Student: A phenylalanine stands out at this site, near the end of a methionine-rich helix. It belongs to an SCP-2 sterol transfer family protein from Cytophagales, possibly one domain of it, and the binder is an antibody Fv.

Target: MTFAEVDAKIKQLAAAKGGTGDIIKFKTDEGNIVIGRDGVVTNDDAESDVTIGISAKDLGKLMTGDLNPMTALMFGKIKIEGDMAVAMKLQTLF

Starting design: VH: EVKLVESGGGLVKPGGSLKLSCAASGFTSDDDFTSWVRQTADKRLEWVASITRKDRTFYSGSVKGRFTISRDIARNILYLQMSSLRSEDTAMYYCARPSAERDSFDHWGQGTLVTVSS VL: DVVVTQTPLSLPVSLGDQASISCRSSEVELGLFPRTYIEWYLQKPGQSPKLLIYKGSNQEPGVPDRFSGSGSGTDFTLKISRVEAEDLGVYYCFDNGGIDSKFGGGTKLEIK

A model of the two together, with the target as the first chain:
Amino acid sequence: MTFAEVDAKIKQLAAAKGGTGDIIKFKTDEGNIVIGRDGVVTNDDAESDVTIGISAKDLGKLMTGDLNPMTALMFGKIKIEGDMAVAMKLQTLF
Amino acid sequence: EVKLVESGGGLVKPGGSLKLSCAASGFTSDDDFTSWVRQTADKRLEWVASITRKDRTFYSGSVKGRFTISRDIARNILYLQMSSLRSEDTAMYYCARPSAERDSFDHWGQGTLVTVSS
Amino acid sequence: DVVVTQTPLSLPVSLGDQASISCRSSEVELGLFPRTYIEWYLQKPGQSPKLLIYKGSNQEPGVPDRFSGSGSGTDFTLKISRVEAEDLGVYYCFDNGGIDSKFGGGTKLEIK
Repeated sequence: MTFAEVDAKIKQLAAAKGGTGDIIKFKTDEGNIVIGRDGVVTNDDAESDVTIGISAKDLGKLMTGDLNPMTALMFGKIKIEGDMAVAMKLQTLF
Repeated sequence: EVKLVESGGGLVKPGGSLKLSCAASGFTSDDDFTSWVRQTADKRLEWVASITRKDRTFYSGSVKGRFTISRDIARNILYLQMSSLRSEDTAMYYCARPSAERDSFDHWGQGTLVTVSS
Repeated sequence: DVVVTQTPLSLPVSLGDQASISCRSSEVELGLFPRTYIEWYLQKPGQSPKLLIYKGSNQEPGVPDRFSGSGSGTDFTLKISRVEAEDLGVYYCFDNGGIDSKFGGGTKLEIK
């Protein structure tokens, strides 16, 4: 998936499910995707409760199921700043 | 050839402690030996703990607060420090290597037996 | 918690039979990322588990073509088209979709 496709899909999912109550930012080499507390998604470099550093290519693979989130974390494809428990809500809530 | 060898298992009383080691040889990446998986006598398998490169550790709920995973990257050794051991911790303990290509445990050691008995 | 249910627990066969093993992961609300990471392992007596199938349907190199994985969502199946003596042992599925990853209870494939 391209960055634009990933952004559109996350906006769709967050609108359908609402937010997690935390501000979650994906920081990529092709831009930012920030999920607000209420599920409103923006692309500016806003402050967040957790920041997930990942390439746009690898984020696309996560969204298609071609990359396992836990394995990606173990091999350093994901860099997480902030509360790890908040980031894991994405696997179980969306 | 990748070879994983666990050691440090043994018989211990409840409340006791043990430290397990997993030594690797052969062609490996820096993060190859990141996880412990255990098998109880009824043959059930349970993921126990994982460590990412230096910074993050993850534990199953059954061992959190009692077990500590660590590693020595330079010596290519993975550790599991077990404390406050219970009878339900009795198991064969394996170290396992996740594959970045397969996102799965493609290499396992032979295991080291931990028996917690009063 | 995620619950992984594997059926049957014991599967007696004759050599040459087709064998089928089911793995069901409990439904949880799906996260942002798909939870389709079902792995299949075979453990022979006295040995460590060995990977057969990863990501639901991909064969590990060196695994015979008679092994196939299928399924999606919460329901997955391992099939062996013609059981050989070397296939006997305990089969495990593993839901490796997140931190709370769980093994199934195992299926013993054995001769009738």

How should I read the results?

Tutor: All structures and binding outcomes here are computational predictions, not measured results. That phenylalanine is the target's Phe75, beside Met74. Binder residues are marked HC for heavy chain or LC for light chain, numbered sequentially along each; unmarked residues are the target's. Each mutant is built on the best design so far and compared with it.

Student: What happens with glutamate in place of HC Ser50, tyrosine in place of LC Phe33 and arginine in place of LC Tyr37?

Tutor: The mutant ranks worse. Originally, HC Ser50 grazes Met70 and Met74, LC Phe33 packs against Phe26, Leu62, Met63 and Pro69, and LC Tyr37 hydrogen-bonds to the Gly65 and Leu67 backbone. Added polarity may suit these largely greasy surroundings poorly, but no reliable pose emerges and no single replacement can be blamed.

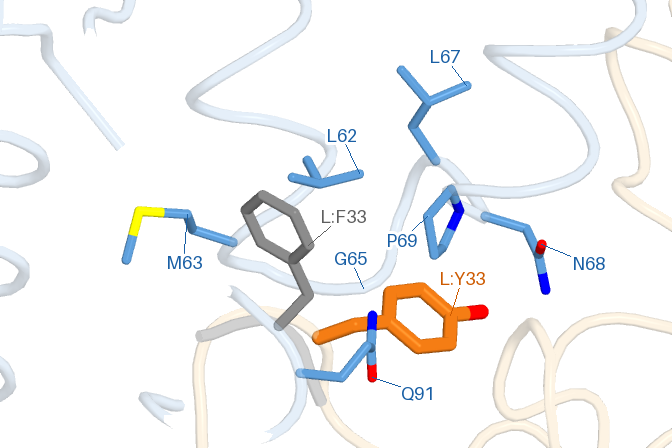
Tyrosine in place of LC Phe33 near Leu62, Met63 and Pro69, with the old side chain gray, the new one orange and target residues blue. In every panel, a dashed line is a polar contact in that particular model; the text goes by what most predictions agree on, which may be fewer bonds.

Student: And tyrosine in place of LC Gly97, in CDR-L3?

Tutor: Predicted binding is unchanged. The glycine brushes Asn68 and Gln91, and the ring only brushes Gln91 and Phe94, apparently finding little to grip.

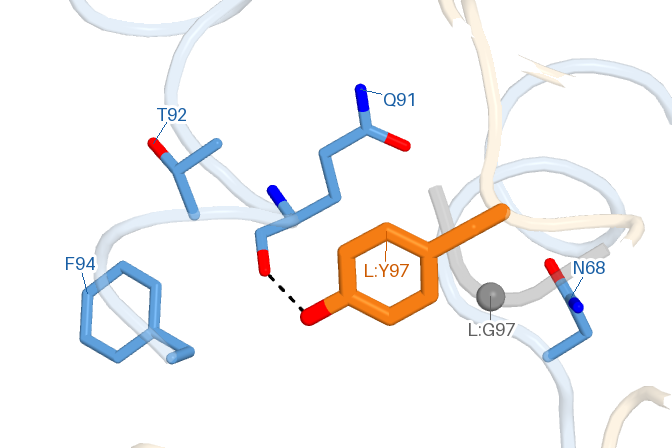
Tyrosine in place of LC Gly97, with Asn68, Gln91 and Phe94.

Student: How about leucine in place of HC Phe58, proline in place of HC Ser99 and aspartate in place of LC Leu30?

Tutor: It ranks about the same. HC Phe58 normally covers Met70, Leu73, Met84 and Met88, while the other two hardly reach the target. Leucine might preserve some hydrophobic packing, but the pose is too uncertain to tell.

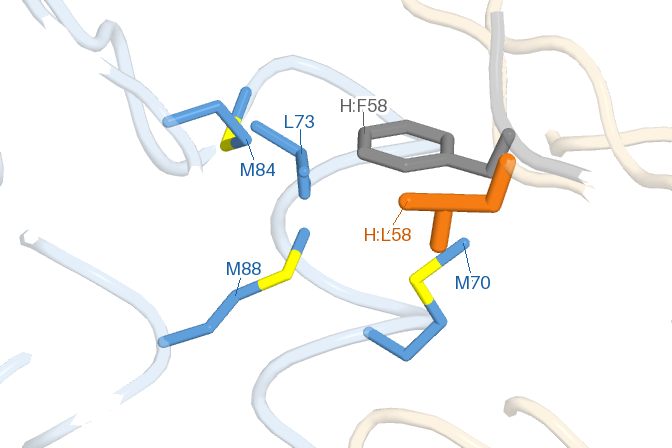
Leucine in place of HC Phe58, laid onto the earlier design's pose, with Met70, Leu73, Met84 and Met88.

Student: What does tyrosine in place of HC Arg56 do?

Tutor: It is predicted to strengthen binding, and is carried forward. Like the arginine, this CDR-H2 tyrosine hydrogen-bonds to the Ile80 backbone and touches Met84, but it also packs against Ile80. HC Lys54 settles against Gly76, Ile78 and Lys79, though LC Phe33 leaves Phe26. A ring with a polar tip plausibly suits a strand offering both backbone and hydrophobic surface.

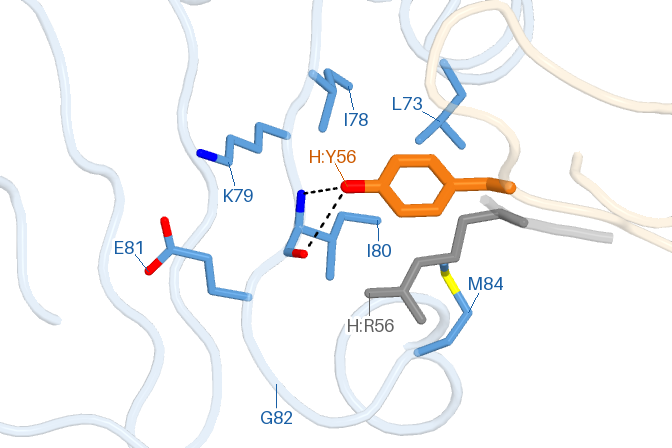
Tyrosine in place of HC Arg56, with Lys79, Ile80 and Met84.

Student: And phenylalanine in place of LC Ile99?

Tutor: The ranking holds level, so isoleucine stays. The ring keeps Met70 and Met88 and adds Leu73 and Gln91, but the wider contact brings no evident benefit.

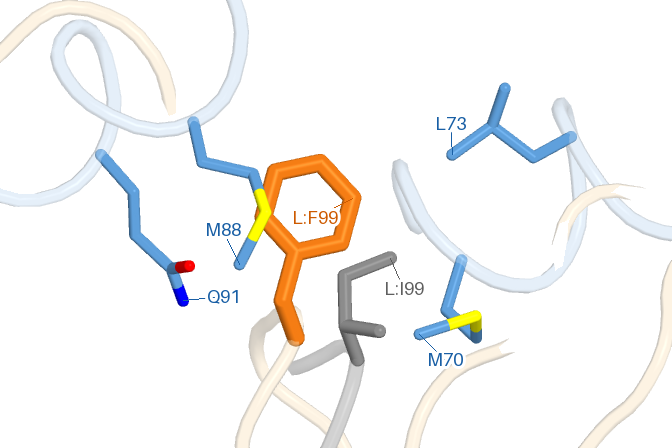
Phenylalanine in place of LC Ile99, with Met70, Leu73, Met88 and Gln91.

Student: What about tryptophan in place of HC Phe58, asparagine in place of LC Tyr37 and lysine in place of LC Ile99?

Tutor: Predicted binding is sharply reduced. There is no dependable pose, but asparagine may be too short for the backbone bonds of LC Tyr37, and lysine brings charge to where isoleucine meets Met70 and Met88.

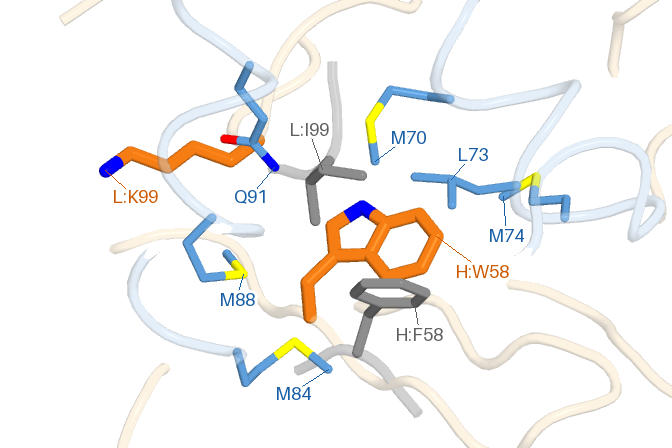
Tryptophan in place of HC Phe58 and lysine in place of LC Ile99, with Met70, Leu73, Met84 and Met88.

Student: And tryptophan in place of HC Phe58 alone?

Tutor: That ranks worse, again with an uncertain pose. The larger ring may not fit where phenylalanine meets Met70, Leu73 and Met84. The drop is smaller, suggesting that the two LC replacements together add a cost of their own.

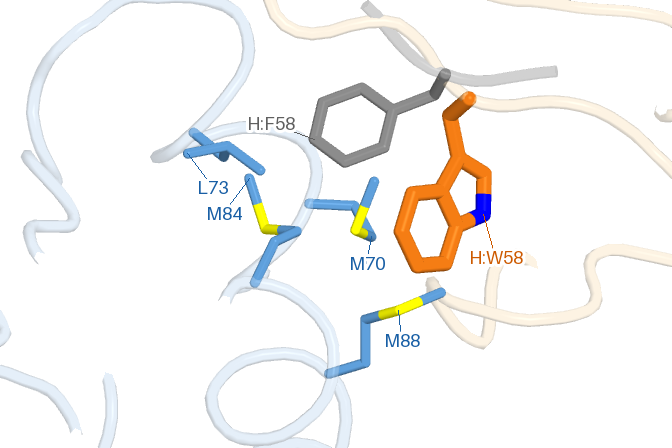
Tryptophan in place of HC Phe58, with Met70, Leu73, Met84 and Met88.

Student: How does serine in place of HC Pro98 fare, with histidine in place of LC Gly31 and glutamate in place of LC Gly98?

Tutor: Far worse in the ranking. HC Pro98, in CDR-H3, rests on Met74 and Phe75, while LC Gly31 skims Leu93 and Phe94, and LC Gly98 skims Met70 and Gln91. Lost proline packing or crowding at either glycine could matter, but with no trustworthy pose these remain guesses.

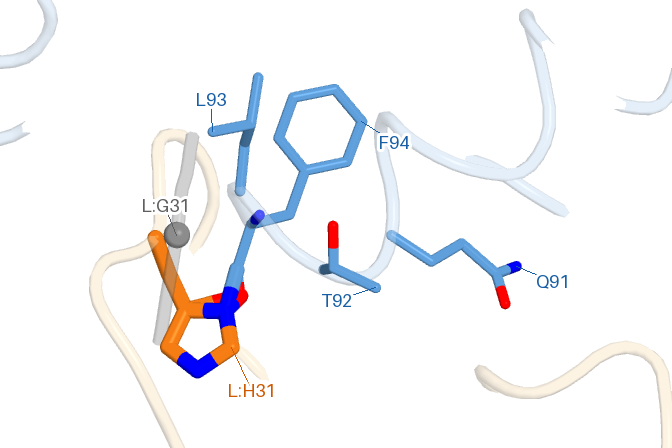
Histidine in place of LC Gly31, with Thr92, Leu93 and Phe94.

Student: And aspartate in place of HC Thr52, alanine in place of HC Pro98 and tyrosine in place of LC Gly31?

Tutor: Together they are predicted to weaken binding. HC Thr52 lies against Leu73 and Met74, an unpromising spot for a charge, and the proline is lost again. The pose is unresolved, and the effects cannot be separated.

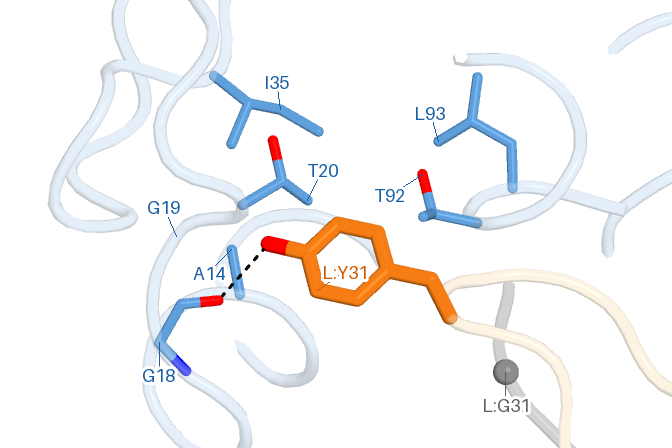
Tyrosine in place of LC Gly31, with Gly18, Thr92 and Leu93.

Student: What about glycine in place of LC Arg35, in CDR-L1?

Tutor: Predicted binding stays about level. The arginine has no lasting contact and glycine merely grazes Gly65, so the side chain seems dispensable. LC Tyr37 loses its Gly65 bond and HC Phe58 leaves Met84, without evident cost.

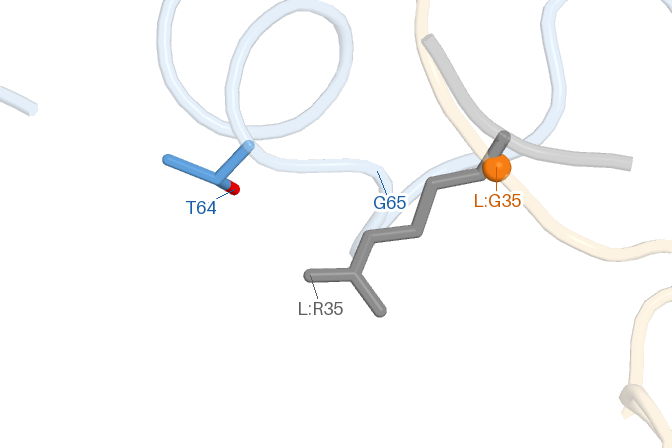
Glycine in place of LC Arg35, with Thr64 and Gly65.

Student: And proline in place of LC Arg35?

Tutor: This one ranks worse. Proline makes no stable contact either, but the loop's contacts shift: LC Gly31 gains a backbone bond with Phe94 and LC Leu32 meets Leu13, while LC Tyr37 loses its Leu67 bond. Since glycine is tolerated, proline's constrained backbone is a possible cause.

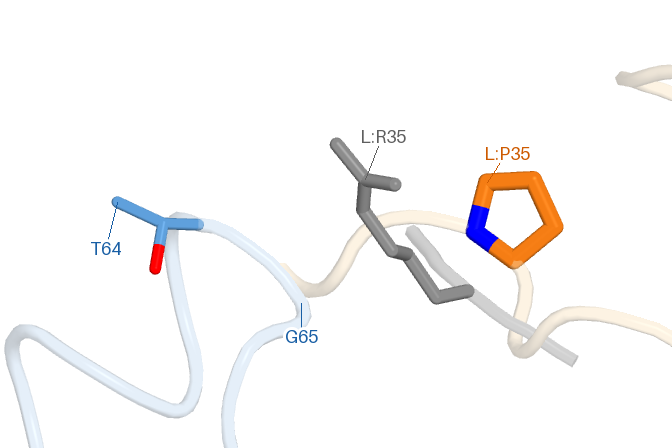
Proline in place of LC Arg35, with Thr64 and Gly65.

Student: What comes of glycine in place of HC Phe33, phenylalanine in place of HC Tyr56 and lysine in place of LC Tyr37?

Tutor: No real change in rank. HC Gly33 trades packing on Met74 and Phe75 for a backbone hydrogen bond with Met74. HC Phe56 still packs on Ile80 and Met84 but has no hydroxyl to bond with, HC Lys54 loses its packing, and LC Lys37 holds no steady contact. Gains and losses may cancel.

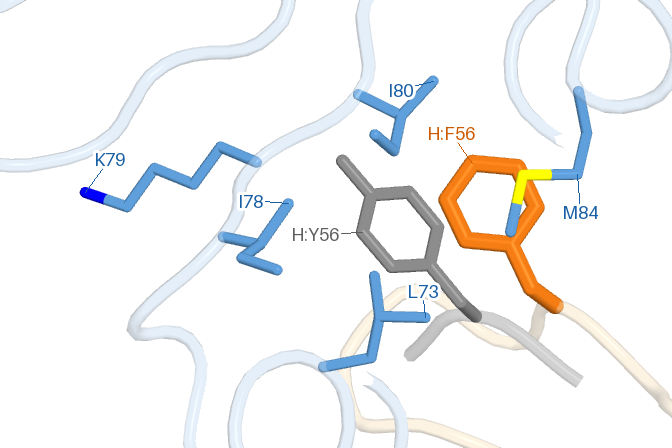
Phenylalanine in place of HC Tyr56, with Leu73, Ile80 and Met84.

Student: And glycine in place of HC Phe33 by itself?

Tutor: Predicted binding is greatly improved, making this the best design so far. The backbone bond with Met74 appears again, HC Asp32 packs on Phe75, HC Arg53 on Gly76 and HC Tyr56 on Leu73. Removing the ring probably lets CDR-H1 draw closer to the helix. It also suggests that the two tyrosine replacements jointly mask this gain in the previous mutant.

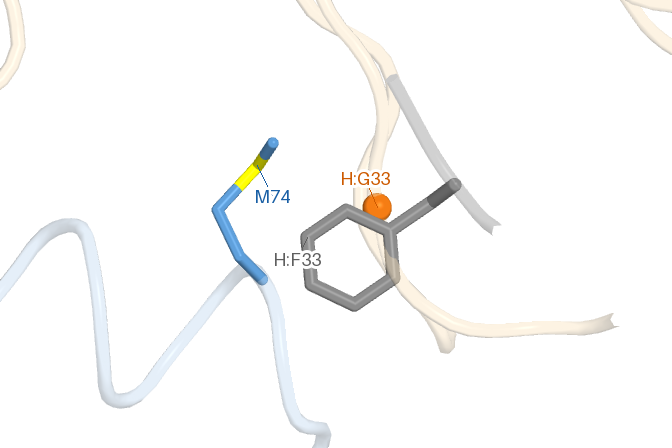
Glycine in place of HC Phe33 beside Met74, with the old binder laid onto the new pose.

Student: What about isoleucine in place of HC Tyr56?

Tutor: It ranks far worse. Isoleucine still touches Ile80 but loses the backbone bond, Leu73 and Met84. HC Lys54 also leaves Ile78 and HC Phe58 leaves Met84, and new CDR-L1 packing does not compensate. This position seems to need reach and a hydrogen-bonding tip, which arginine and tyrosine both offer.

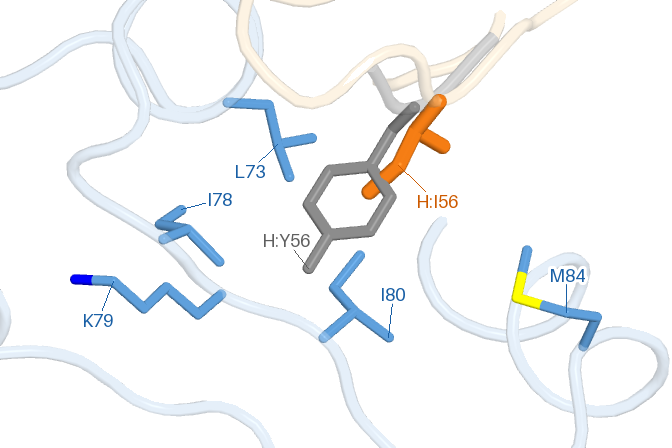
Isoleucine in place of HC Tyr56, with Leu73, Ile80 and Met84.

Student: And glutamate in place of HC Ala100, glycine in place of HC Ser104 and leucine in place of LC Gly31?

Tutor: Predicted binding is improved, and all three are kept. HC Glu100 retains alanine's contact with Phe75 and adds a salt bridge to Lys77. LC Leu31 goes beyond glycine's glancing contacts, packing on Lys17 and bonding backbone to backbone with Leu93. HC position 104 makes no steady contact either way. Some packing on Thr71, Leu73 and Met84 is lost. The new bonds plausibly outweigh that, though no replacement can be credited alone.

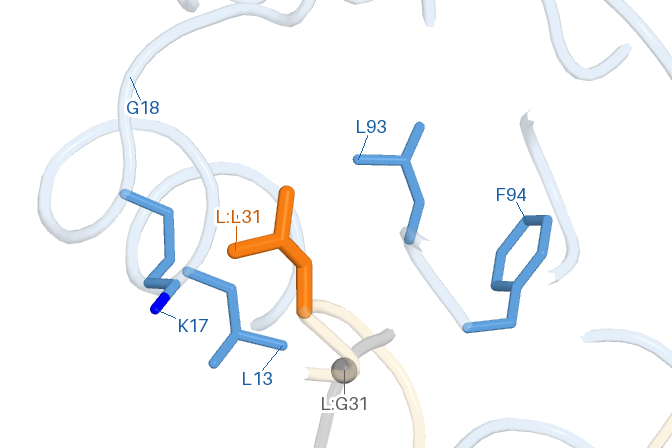
Leucine in place of LC Gly31, with Lys17, Leu93 and Phe94.

Student: How about phenylalanine in place of LC Gly97?

Tutor: It ranks about the same. The ring packs against Phe94, which glycine does not, and LC Thr36 bonds to Asn68, but LC Tyr37 loses its bonds to Gly65 and Leu67. That looks like an even trade.

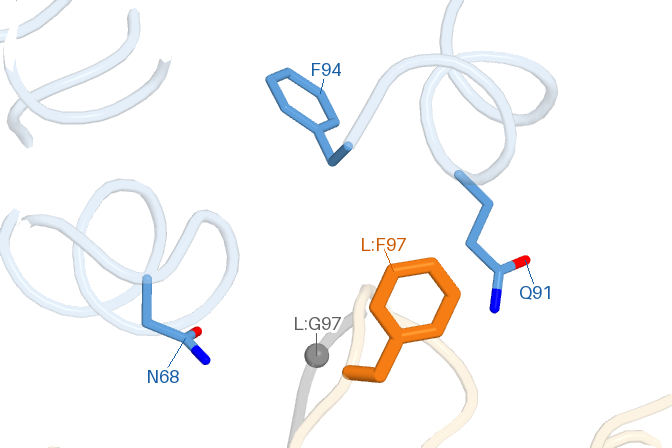
Phenylalanine in place of LC Gly97, with Asn68, Gln91 and Phe94.

Student: And leucine in place of HC Ser99?

Tutor: Predicted binding is unchanged. Like serine, leucine only skims Phe75. HC Glu101 gains Phe75 packing and a Lys77 salt bridge while HC Glu100 leaves Phe75, so contacts seem mostly to be reshuffled.

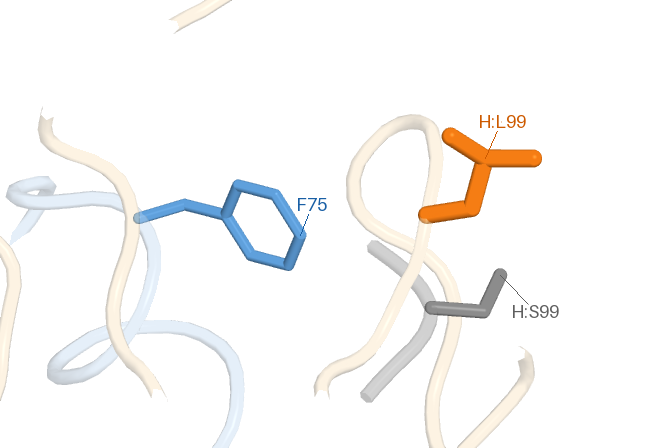
Leucine in place of HC Ser99, with Phe75.

Student: Which design comes out best overall?

Tutor: The one with HC Gly33, HC Tyr56, HC Glu100, HC Gly104 and LC Leu31. It ranks far better than the start, with a confidently predicted interface.

Final design: VH: EVKLVESGGGLVKPGGSLKLSCAASGFTSDDDGTSWVRQTADKRLEWVASITRKDYTFYSGSVKGRFTISRDIARNILYLQMSSLRSEDTAMYYCARPSEERDGFDHWGQGTLVTVSS VL: DVVVTQTPLSLPVSLGDQASISCRSSEVELLLFPRTYIEWYLQKPGQSPKLLIYKGSNQEPGVPDRFSGSGSGTDFTLKISRVEAEDLGVYYCFDNGGIDSKFGGGTKLEIK

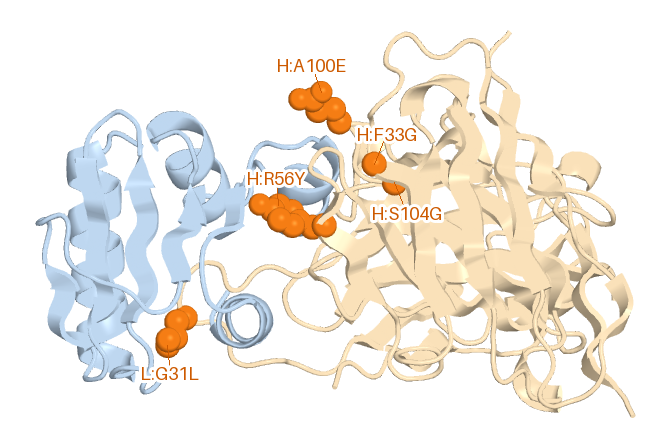
The final complex, with the target pale blue, the binder pale orange and side chains that differ from the start as orange spheres.

Student: So what does this target want from a binder?

Tutor: The predictions favor a close approach to Met74 and Phe75, with glycine at HC 33 bonding through its backbone and HC Thr52 and HC Pro98 packing alongside. They favor tyrosine at HC 56 to both bond with and cover Ile80, and phenylalanine at HC 58 against Met70, Leu73 and Met88. Hydrophobic LC Leu32 and LC Phe33 cover the patch around Leu62, Met63 and Phe94, while LC Tyr37 and HC Asp103 supply hydrogen bonds around Asn68. Glutamate at HC 100 near Lys77 and leucine at LC 31 are favored as part of a combination.

The predictions disfavor phenylalanine at HC 33, isoleucine at HC 56, tryptophan at HC 58, proline at LC 35 and, less certainly, charges against the methionine-rich surface. Extra bulk at LC 97, LC 99 or HC 99 brings no predicted gain.